Side-chain replacements in a minibinder against a DinB family protein

The target was a DinB family protein from the Terrabacteria group, possibly a single domain of it: MSEQQSANGQQRLFNGLIATYRELNLKVRPQPEARLSLGRSGETVRDVIIELRDIELRFSQALKDRLTGAAMADVLAGEDASTQLEIPSPDDTTSEVLSQFGTARESTLAMLQQMPPETWDDQSLGELTIRDATDSLLANDAEHLEQIVTLLGSPSGS

The starting design was an 86-residue minibinder: DFYEAFEEVLRSIMKIAGFDPSPHPFFLHEDLDFLSPEELVEIVKAFIPTFARLFGLDPEKIEKAEKLYKELLDAYEEYKEEEEEQ

Backbone model:
């Protein structure tokens, strides 16, 4: 794979991770909390954003560990990221949880920027590469954004 | 002004957490002109518990970050007073 193709791929992932936060801010913050956290049954927008935050905390922790020579952890295999990191009070609003996600993603992007380009495909510490893990993170973003759009579009009369 | 205070405070909190704030201290929070000052204050508030959790900040660093957050609140109050005078 050429250096240009590799650099374009990393930039696409970086830009996609940034775009997720922008889209969440535009779609979620204007909504009243009752629309985001109240439902008859099933998953709410708040639940989806909590999942995004928890996944991001695990991913950011895995990158921090990688900077110190640890293998990349499977960021989607963790059963409960909350057992490794204390979760904020259940009284946090959806806007507050989104802000927590954004803070965690800022640290993710800062650490990804520090990774030397040659390390993104390195398998010397384990088969899961930074590139594959980041690609999975972005795909997960897209799935959660689709869920949020669906939940926000349901029974809207505006 | 308030937006300059927001950037300085956020940069300082990132530095407390061990990130080099230069040349690109922010990737997500640099272009947030679509958010209200109140939402920007909320974002800075969220950095403290999140970074304490991720990076294990000791109580002294948490206190420093909370003082910076209070500086942002002061800037926000000044911004509100200027808006009311206009």
């Amino acid at each position: 794979m050429s250096e240009q193709q590799s650099a374009n791929g990393q930039q696409r992932l970086f830009n996609g991770l940034i775009a997720t936060y922008r889209e969440l801010n535009l779609k979620v913050r204007p909504q009243p909390e009752a629309r985001l956290s109240l439902g008859r049954s099933g998953e709410t927008v708040r639940d989806v954003i909590i999942e995004l935050r928890d996944i991001e905390l695990r991913f950011s922790q895995a990158l921090k560990d990688r900077l110190t020579g640890a293998a990349m952890a499977d960021v989607l295999a963790g059963e409960d990221a909350s057992t490794q990191l204390e979760i904020p009070s259940p009284d946090d609003t959806t806007s507050e949880v989104l802000s927590q996600f954004g803070t965690a993603r800022e640290s993710t992007l800062a650490m990804l920027q520090q990774m030397p380009p040659e390390t993104w495909d390195d398998q010397s510490l384990g088969e899961l590469t930074i590139r594959d893990a980041t690609d999975s993170l972005l795909a997960n973003d897209a799935e959660h954004l689709e869920q949020i759009v669906t939940l926000l579009g349901s029974p809207s009369g505006s | 002004d308030f937006y300059e205070a927001f950037e300085e405070v956020l940069r300082s909190i990132m530095k407390i957490a061990g990130f080099d704030p230069s040349p690109h201290p922010f990737f997500l929070h640099e272009d947030l002109d679509f958010l209200s000052p109140e939402e920007l204050v909320e974002i800075v508030k969220a950095f403290i518990p999140t970074f304490a959790r991720l990076f294990g900040l000791d109580p002294e660093k948490i206190e420093k970050a909370e003082k910076l957050y209070k500086e942002l609140l002061d800037a926000y109050e000044e911004y509100k007073e200027e808006e009311e005078e206009q």

The site was mostly helical. A binder loop lay against the target's Tyr21, Glu106 and their neighbours, while the binder's second helix ran from target Arg29 past Thr103 to Leu57 and Lys64. All structures and outcomes here were computed, with the predicted interface as the basis for judging them, and nothing was measured. Each candidate was made from the best design so far, called the parent, and compared with it.

The first candidate, L28I+H29V, gave a predicted loss. The binder's Leu28 had nestled among target Ile18, Tyr21, Gly102, Arg105, Glu106 and Leu109, and isoleucine, which branches closer to the backbone, no longer met Ile18 or Gly102. Valine also gave up the hydrogen bonds that binder His29 had made to Tyr21 and Glu106. Either change could have been responsible.

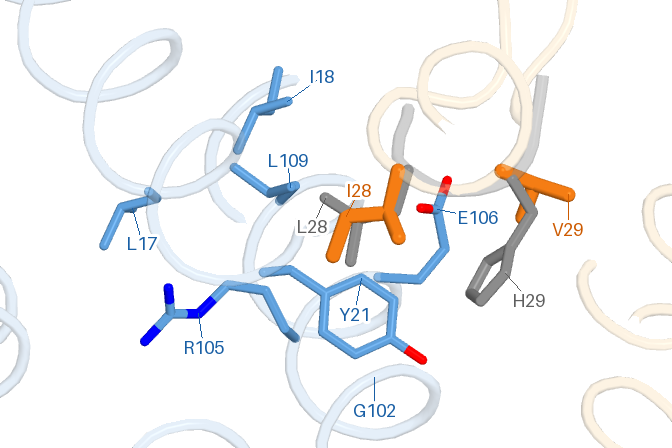
L28I+H29V near target Ile18, Tyr21 and Glu106, with old side chains in gray, new ones in orange and target residues in blue. Only one of the repeated predictions is pictured each time, with dashes for its possible hydrogen bonds; the text goes by what most predictions agree on, which may be fewer bonds.

L28W+R53W was predicted to be harmful. Tryptophan at 28 touched only the target's Tyr21 and Glu106 and lost the backbone hydrogen bond to Glu106, suggesting that it was too bulky for the leucine's niche. Binder Arg53 had lain along target Leu85 and Glu86, hydrogen bonding to the latter's backbone, whereas Trp53 merely rested on Ile87.

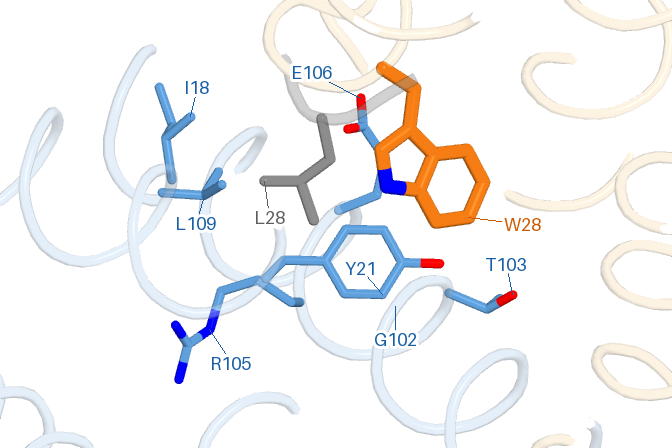
L28W with target Ile18, Tyr21, Glu106 and Leu109.

With F26L+A46L the prediction was a loss. The binder's Phe26 had only grazed target Glu106, but Leu26 took up much the same surroundings as Leu28 had in the parent. The binder shifted, and its Phe27 left target Phe14 and Leu109. Leu46 kept alanine's contact with target Ser99 but not with Gln100. The new packing at 26 seemed to come at the expense of the existing fit.

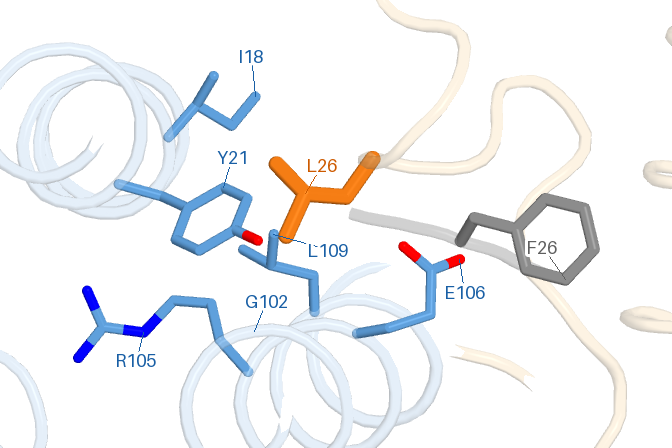
F26L near target Ile18, Tyr21 and Leu109, with the old binder superimposed on the new pose.

I43D+T50Q came out as a predicted loss. Binder Ile43 had hardly engaged the target, while aspartate formed a salt bridge with Arg29 and hydrogen bonds to Tyr21 and Ser99. Glutamine at 50 swapped threonine's packing on target Thr103 and Ala104 for hydrogen bonds there and a contact with Leu57. Elsewhere, binder Met14, Phe19 and Phe27 all lost some packing. Polar groups must shed water to enter an interface, and the new bonds may not have repaid that cost.

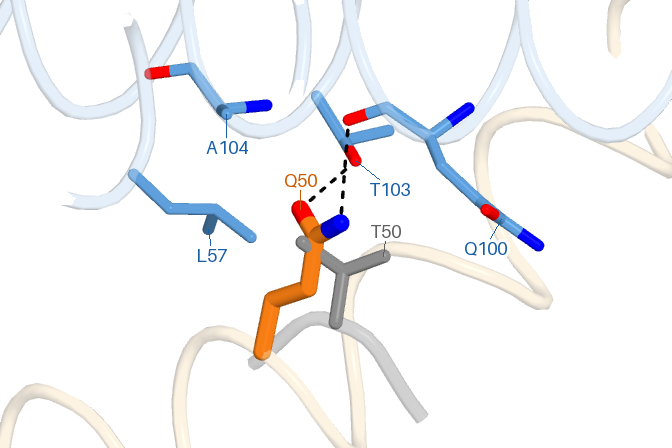
T50Q with target Leu57, Gln100, Thr103 and Ala104.

E39D+F47A produced a predicted gain. The binder's Glu39 had only leaned on target Arg29, and the shorter aspartate added a salt bridge, probably because its charge was better placed. Ala47 kept phenylalanine's contact with target Thr103 and gave up the one with Glu106, so the ring appeared dispensable. The two effects could not be separated, and both replacements entered the parent.

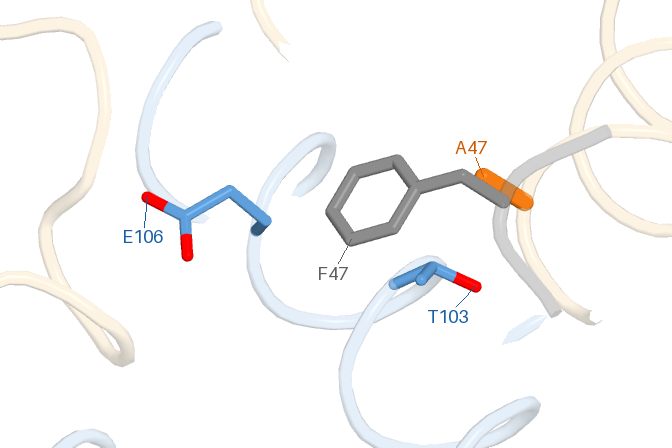
F47A beside target Thr103 and Glu106.

F34Y+L54I was predicted to be helpful. In the parent, binder Phe34 touched only target Asn25, while tyrosine also reached Arg22 and Leu26. Its hydroxyl may have suited this partly polar surface. Ile54 retained leucine's packing on target Leu57, Ser60 and Ala104 but left Gln61. Although binder His29 lost hydrogen bonds, Ile43 and Phe55 picked up contacts with target Ser99 and Met111, respectively. This pair was carried forward too.

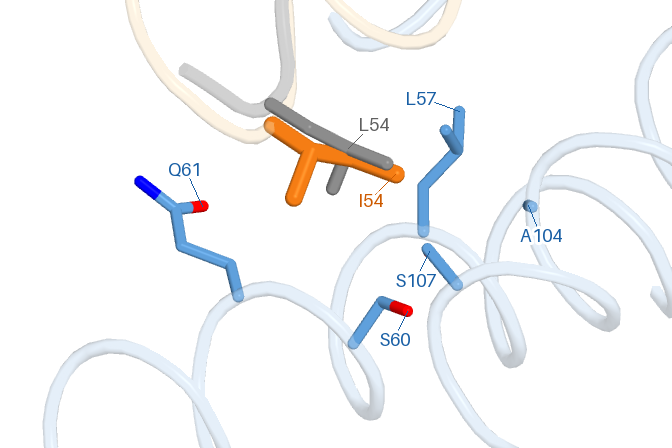
L54I among target Leu57, Ser60, Gln61 and Ala104.

F19Q+F27I was predicted to be harmless, with no real gain. Glutamine at 19 traded phenylalanine's contact with target Ala110 for a hydrogen bond to Ser107. In this parent, binder Phe27 packed only against target Glu106, and isoleucine added Tyr21 and a backbone hydrogen bond to Glu106. The changes may have balanced out, and the parent was kept.

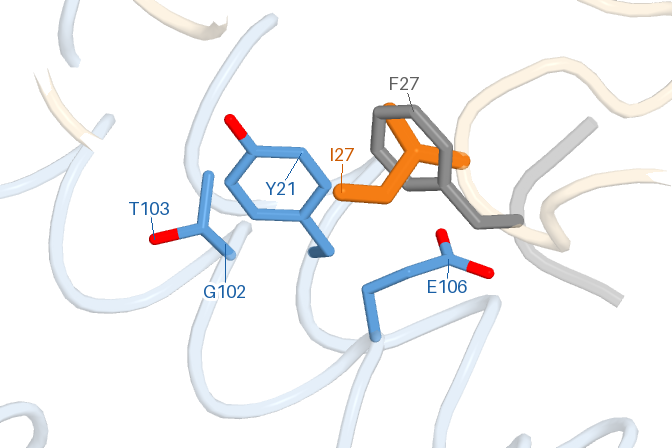
F27I near target Tyr21 and Glu106.

A predicted loss followed from F27K+E42D. Lys27 touched target Ile18 and bonded to Glu106 through its backbone, but brought a charge to a largely nonpolar patch. Binder Glu42 had formed a salt bridge with target Arg29 and hydrogen bonds to Ser95 and Ser99. Aspartate lost these yet stayed near the like charge of Glu96, so it was probably too short for this position.

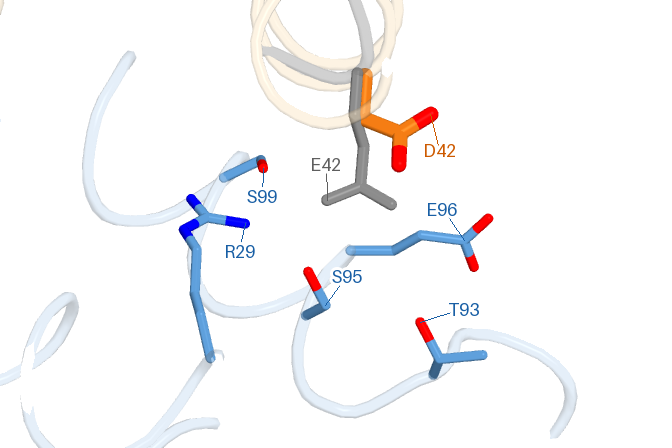
E42D with target Arg29, Ser95, Glu96 and Ser99.

For D20W+I54R, the predicted loss was large. Trp20 packed against target Gln114, which aspartate had only brushed. Arg54 kept target Leu57 but lost isoleucine's contacts with Ser60 and Ala104 and its backbone hydrogen bond to Lys64. Nearby, binder Thr50 and Arg53 also lost packing. A long, charged side chain in a spot that had held a compact hydrophobic one was the likelier cause.

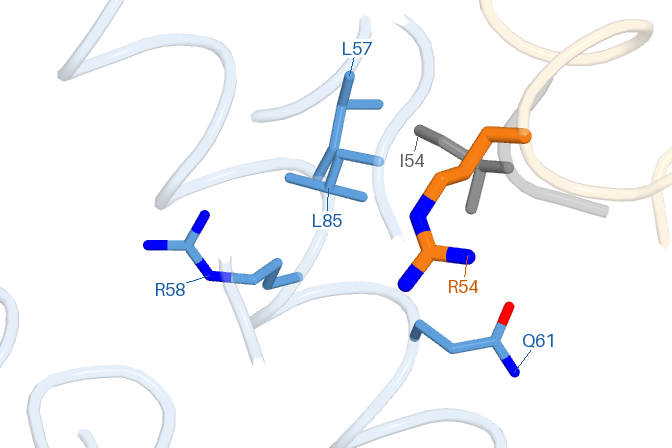
I54R near target Leu57, Gln61 and Leu85, with the old binder overlaid on the new pose.

D31W+A46N left the prediction essentially unchanged. The binder's Asp31 had been at the fringe of target Arg22, and tryptophan lay on Tyr21 and Glu106 instead. Asn46 preserved alanine's packing on target Ser99 and Gln100 and added a hydrogen bond to Gln100. The extra contacts brought no net benefit, so neither replacement was retained.

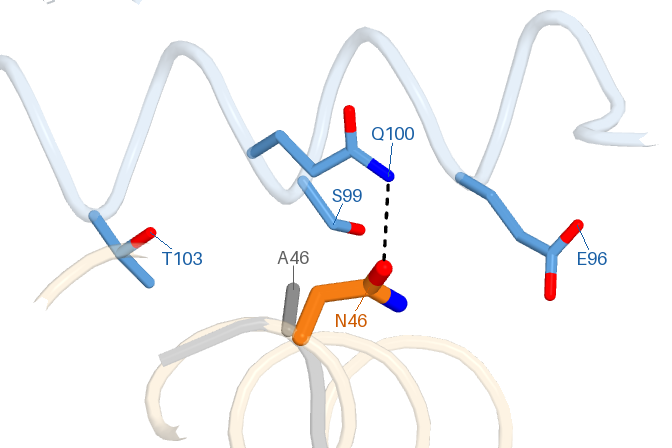
A46N beside target Ser99 and Gln100.

P23Q+G56K gave a predicted gain. Binder Pro23 had scarcely touched target Gln113, Gly56 had no stable contact, and neither new residue made one, so direct contacts did not explain the result. Replacing proline and glycine changes which shapes a backbone can adopt, and the effect may have been indirect. Binder Phe19 gained target Met111, Phe26 took Phe27's place against Glu106, and His29 recovered its hydrogen bond to Tyr21. This candidate became the parent.

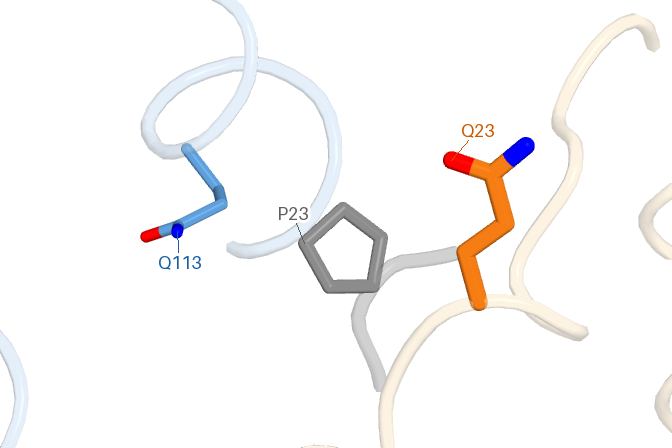
P23Q near target Gln113.

L28I+L35P was predicted to be very harmful. Ile28 kept only target Tyr21 and Glu106 from leucine's niche and lost the backbone hydrogen bond. Proline at 35 all but abandoned leucine's packing on target Asn25 and Arg29, and binder Phe27 came away from Ala110 and Gln113. Proline's restricted backbone may have compounded the poor fit of isoleucine seen earlier.

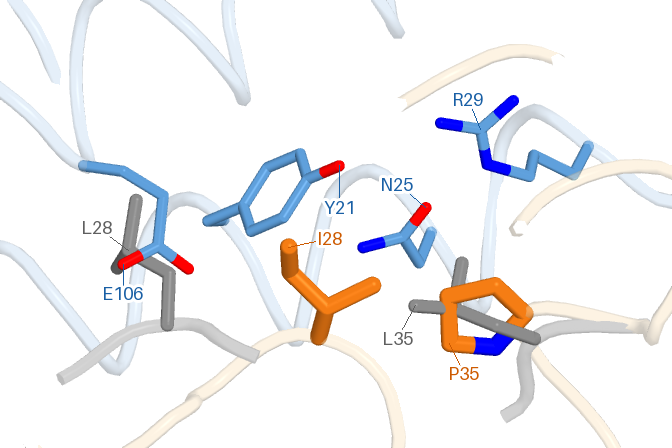
L28I+L35P with target Tyr21, Asn25, Arg29 and Glu106, the old binder being laid over the new pose.

H29M+P49K amounted to no predicted change. Methionine lost histidine's side-chain hydrogen bonds to target Tyr21 and Glu106, but kept the backbone bond and packed on Gly102, Thr103 and Glu106. Lys49 leaned on target Ile87, which proline had barely reached, and formed a salt bridge with Asp92. These additions may have offset the lost bonds, and the parent stayed.

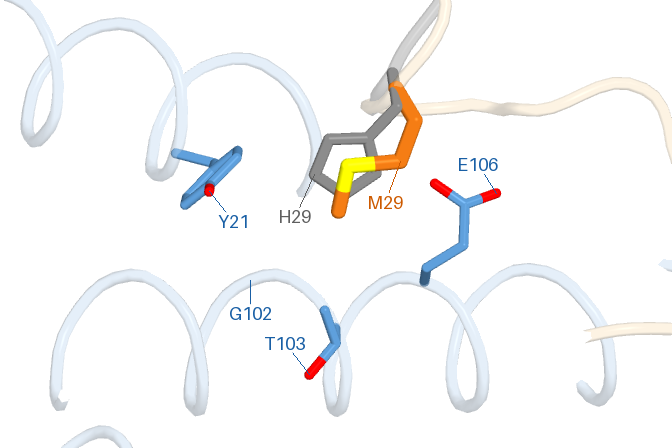
H29M with target Tyr21, Gly102, Thr103 and Glu106.

H29M+R53K registered a predicted loss. This time Met29 only touched target Glu106, without any of histidine's hydrogen bonds. Binder Arg53 had bonded to the backbone of target Gln84, Leu85 and Glu86, while lysine gave that up for packing on Ile87 and a bond from its own backbone to Gln61. Since H29M had been tolerated alongside P49K, suspicion fell on R53K. Lysine keeps the charge but lacks arginine's broad array of hydrogen-bond donors.

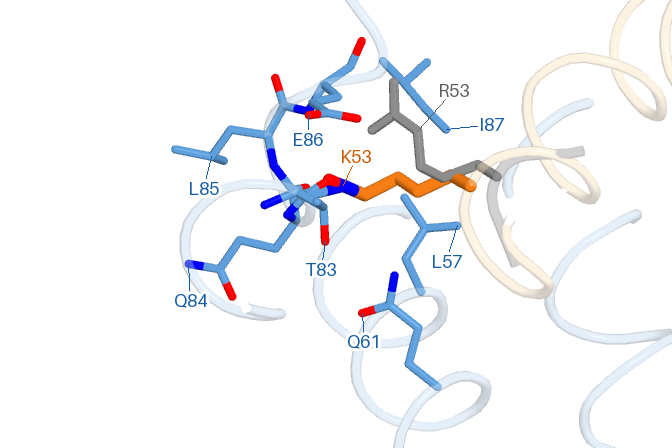
R53K near target Gln61 and the stretch from Gln84 to Ile87.

I54V+F55Y brought a large predicted loss. Valine, one carbon smaller than isoleucine, held on to target Ser60 but lost Leu57 and Ala104. Tyr55 stayed against target Lys64 and Ser107 and hydrogen bonded to the serine, but lost phenylalanine's contact with Met111. Both replacements thinned the nonpolar packing, which the new bond apparently could not make up for.

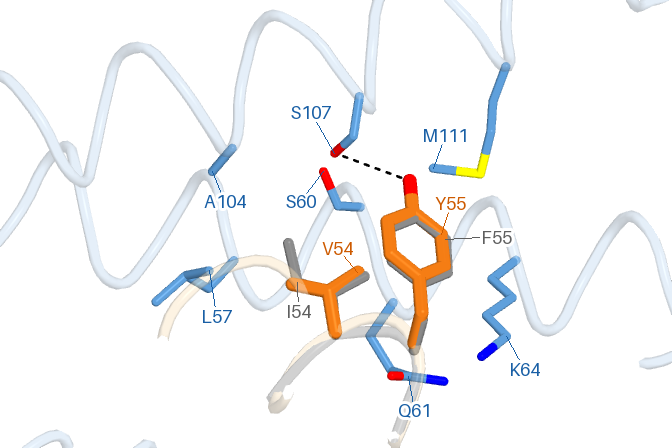
I54V+F55Y with target Leu57, Ser60, Lys64, Ala104, Ser107 and Met111.

F27K+L28E was predicted to be severely harmful. In this parent, binder Phe27 covered target Phe14, Ile18, Leu109, Ala110 and Gln113, while lysine made no lasting contact. Glu28 retained only Ile18 from leucine's niche, and both backbone hydrogen bonds to target Glu106 disappeared. Charges at these positions probably could not substitute for hydrophobic anchors, particularly with Glu106 nearby to repel a glutamate.

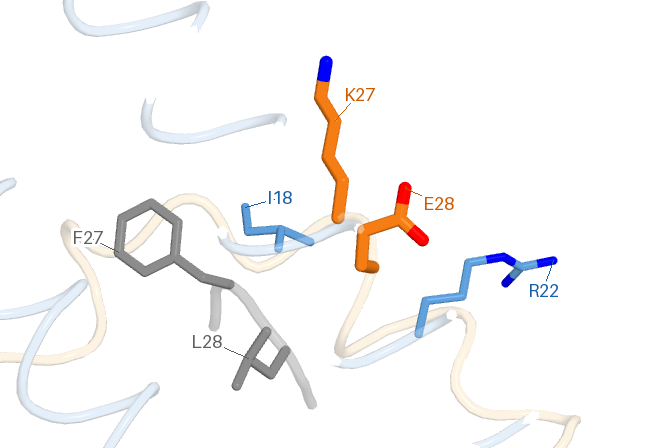
F27K+L28E near target Ile18 and Arg22, with the old binder superimposed on the new pose.

The best design overall combined E39D+F47A, F34Y+L54I and P23Q+G56K. It showed a large predicted gain over the start, and its interface was modelled with confidence: DFYEAFEEVLRSIMKIAGFDPSQHPFFLHEDLDYLSPEDLVEIVKAAIPTFARIFKLDPEKIEKAEKLYKELLDAYEEYKEEEEEQ

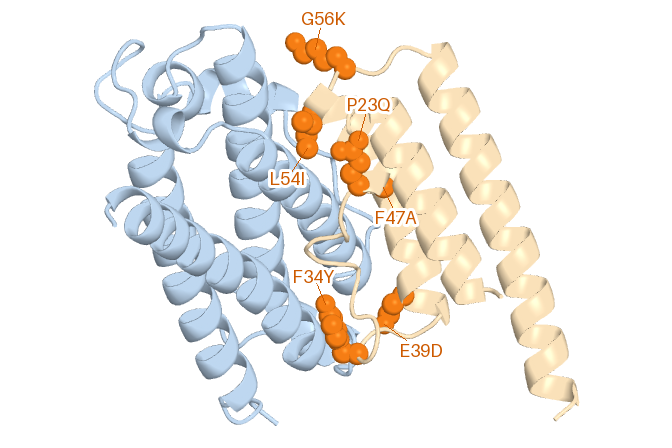
The final complex, with the target in pale blue, the binder in pale orange and side chains that differ from the start as orange spheres.

Because replacements came in pairs, the preferences at single positions remained inferences. The predictions favored hydrophobic anchors in the binder loop: leucine at 28 in the niche around target Ile18, Tyr21 and Leu109, and phenylalanine at 27, with both backbones bonded to target Glu106. Isoleucine at 27 and methionine in place of His29 were each tolerated in one pairing. Along the second helix and just past it, they favored alanine at 47 and threonine at 50 against target Thr103, isoleucine at 54 against Leu57 and Ala104, and phenylalanine at 55 reaching Met111.

At the polar edges, the predictions favored Asp39 and the longer Glu42 on the binder to pair with target Arg29, Tyr34 and Leu35 over target Asn25, and Arg53 to engage the backbone of target Gln84 to Glu86. Gln23 and Lys56 were favored together without touching the target. The changes to avoid, on this computed evidence, were charges at 27, 28 or 54, isoleucine or tryptophan at 28, shorter side chains at 42 or 54, replacing Arg53, and giving up nonpolar packing for extra hydrogen bonds.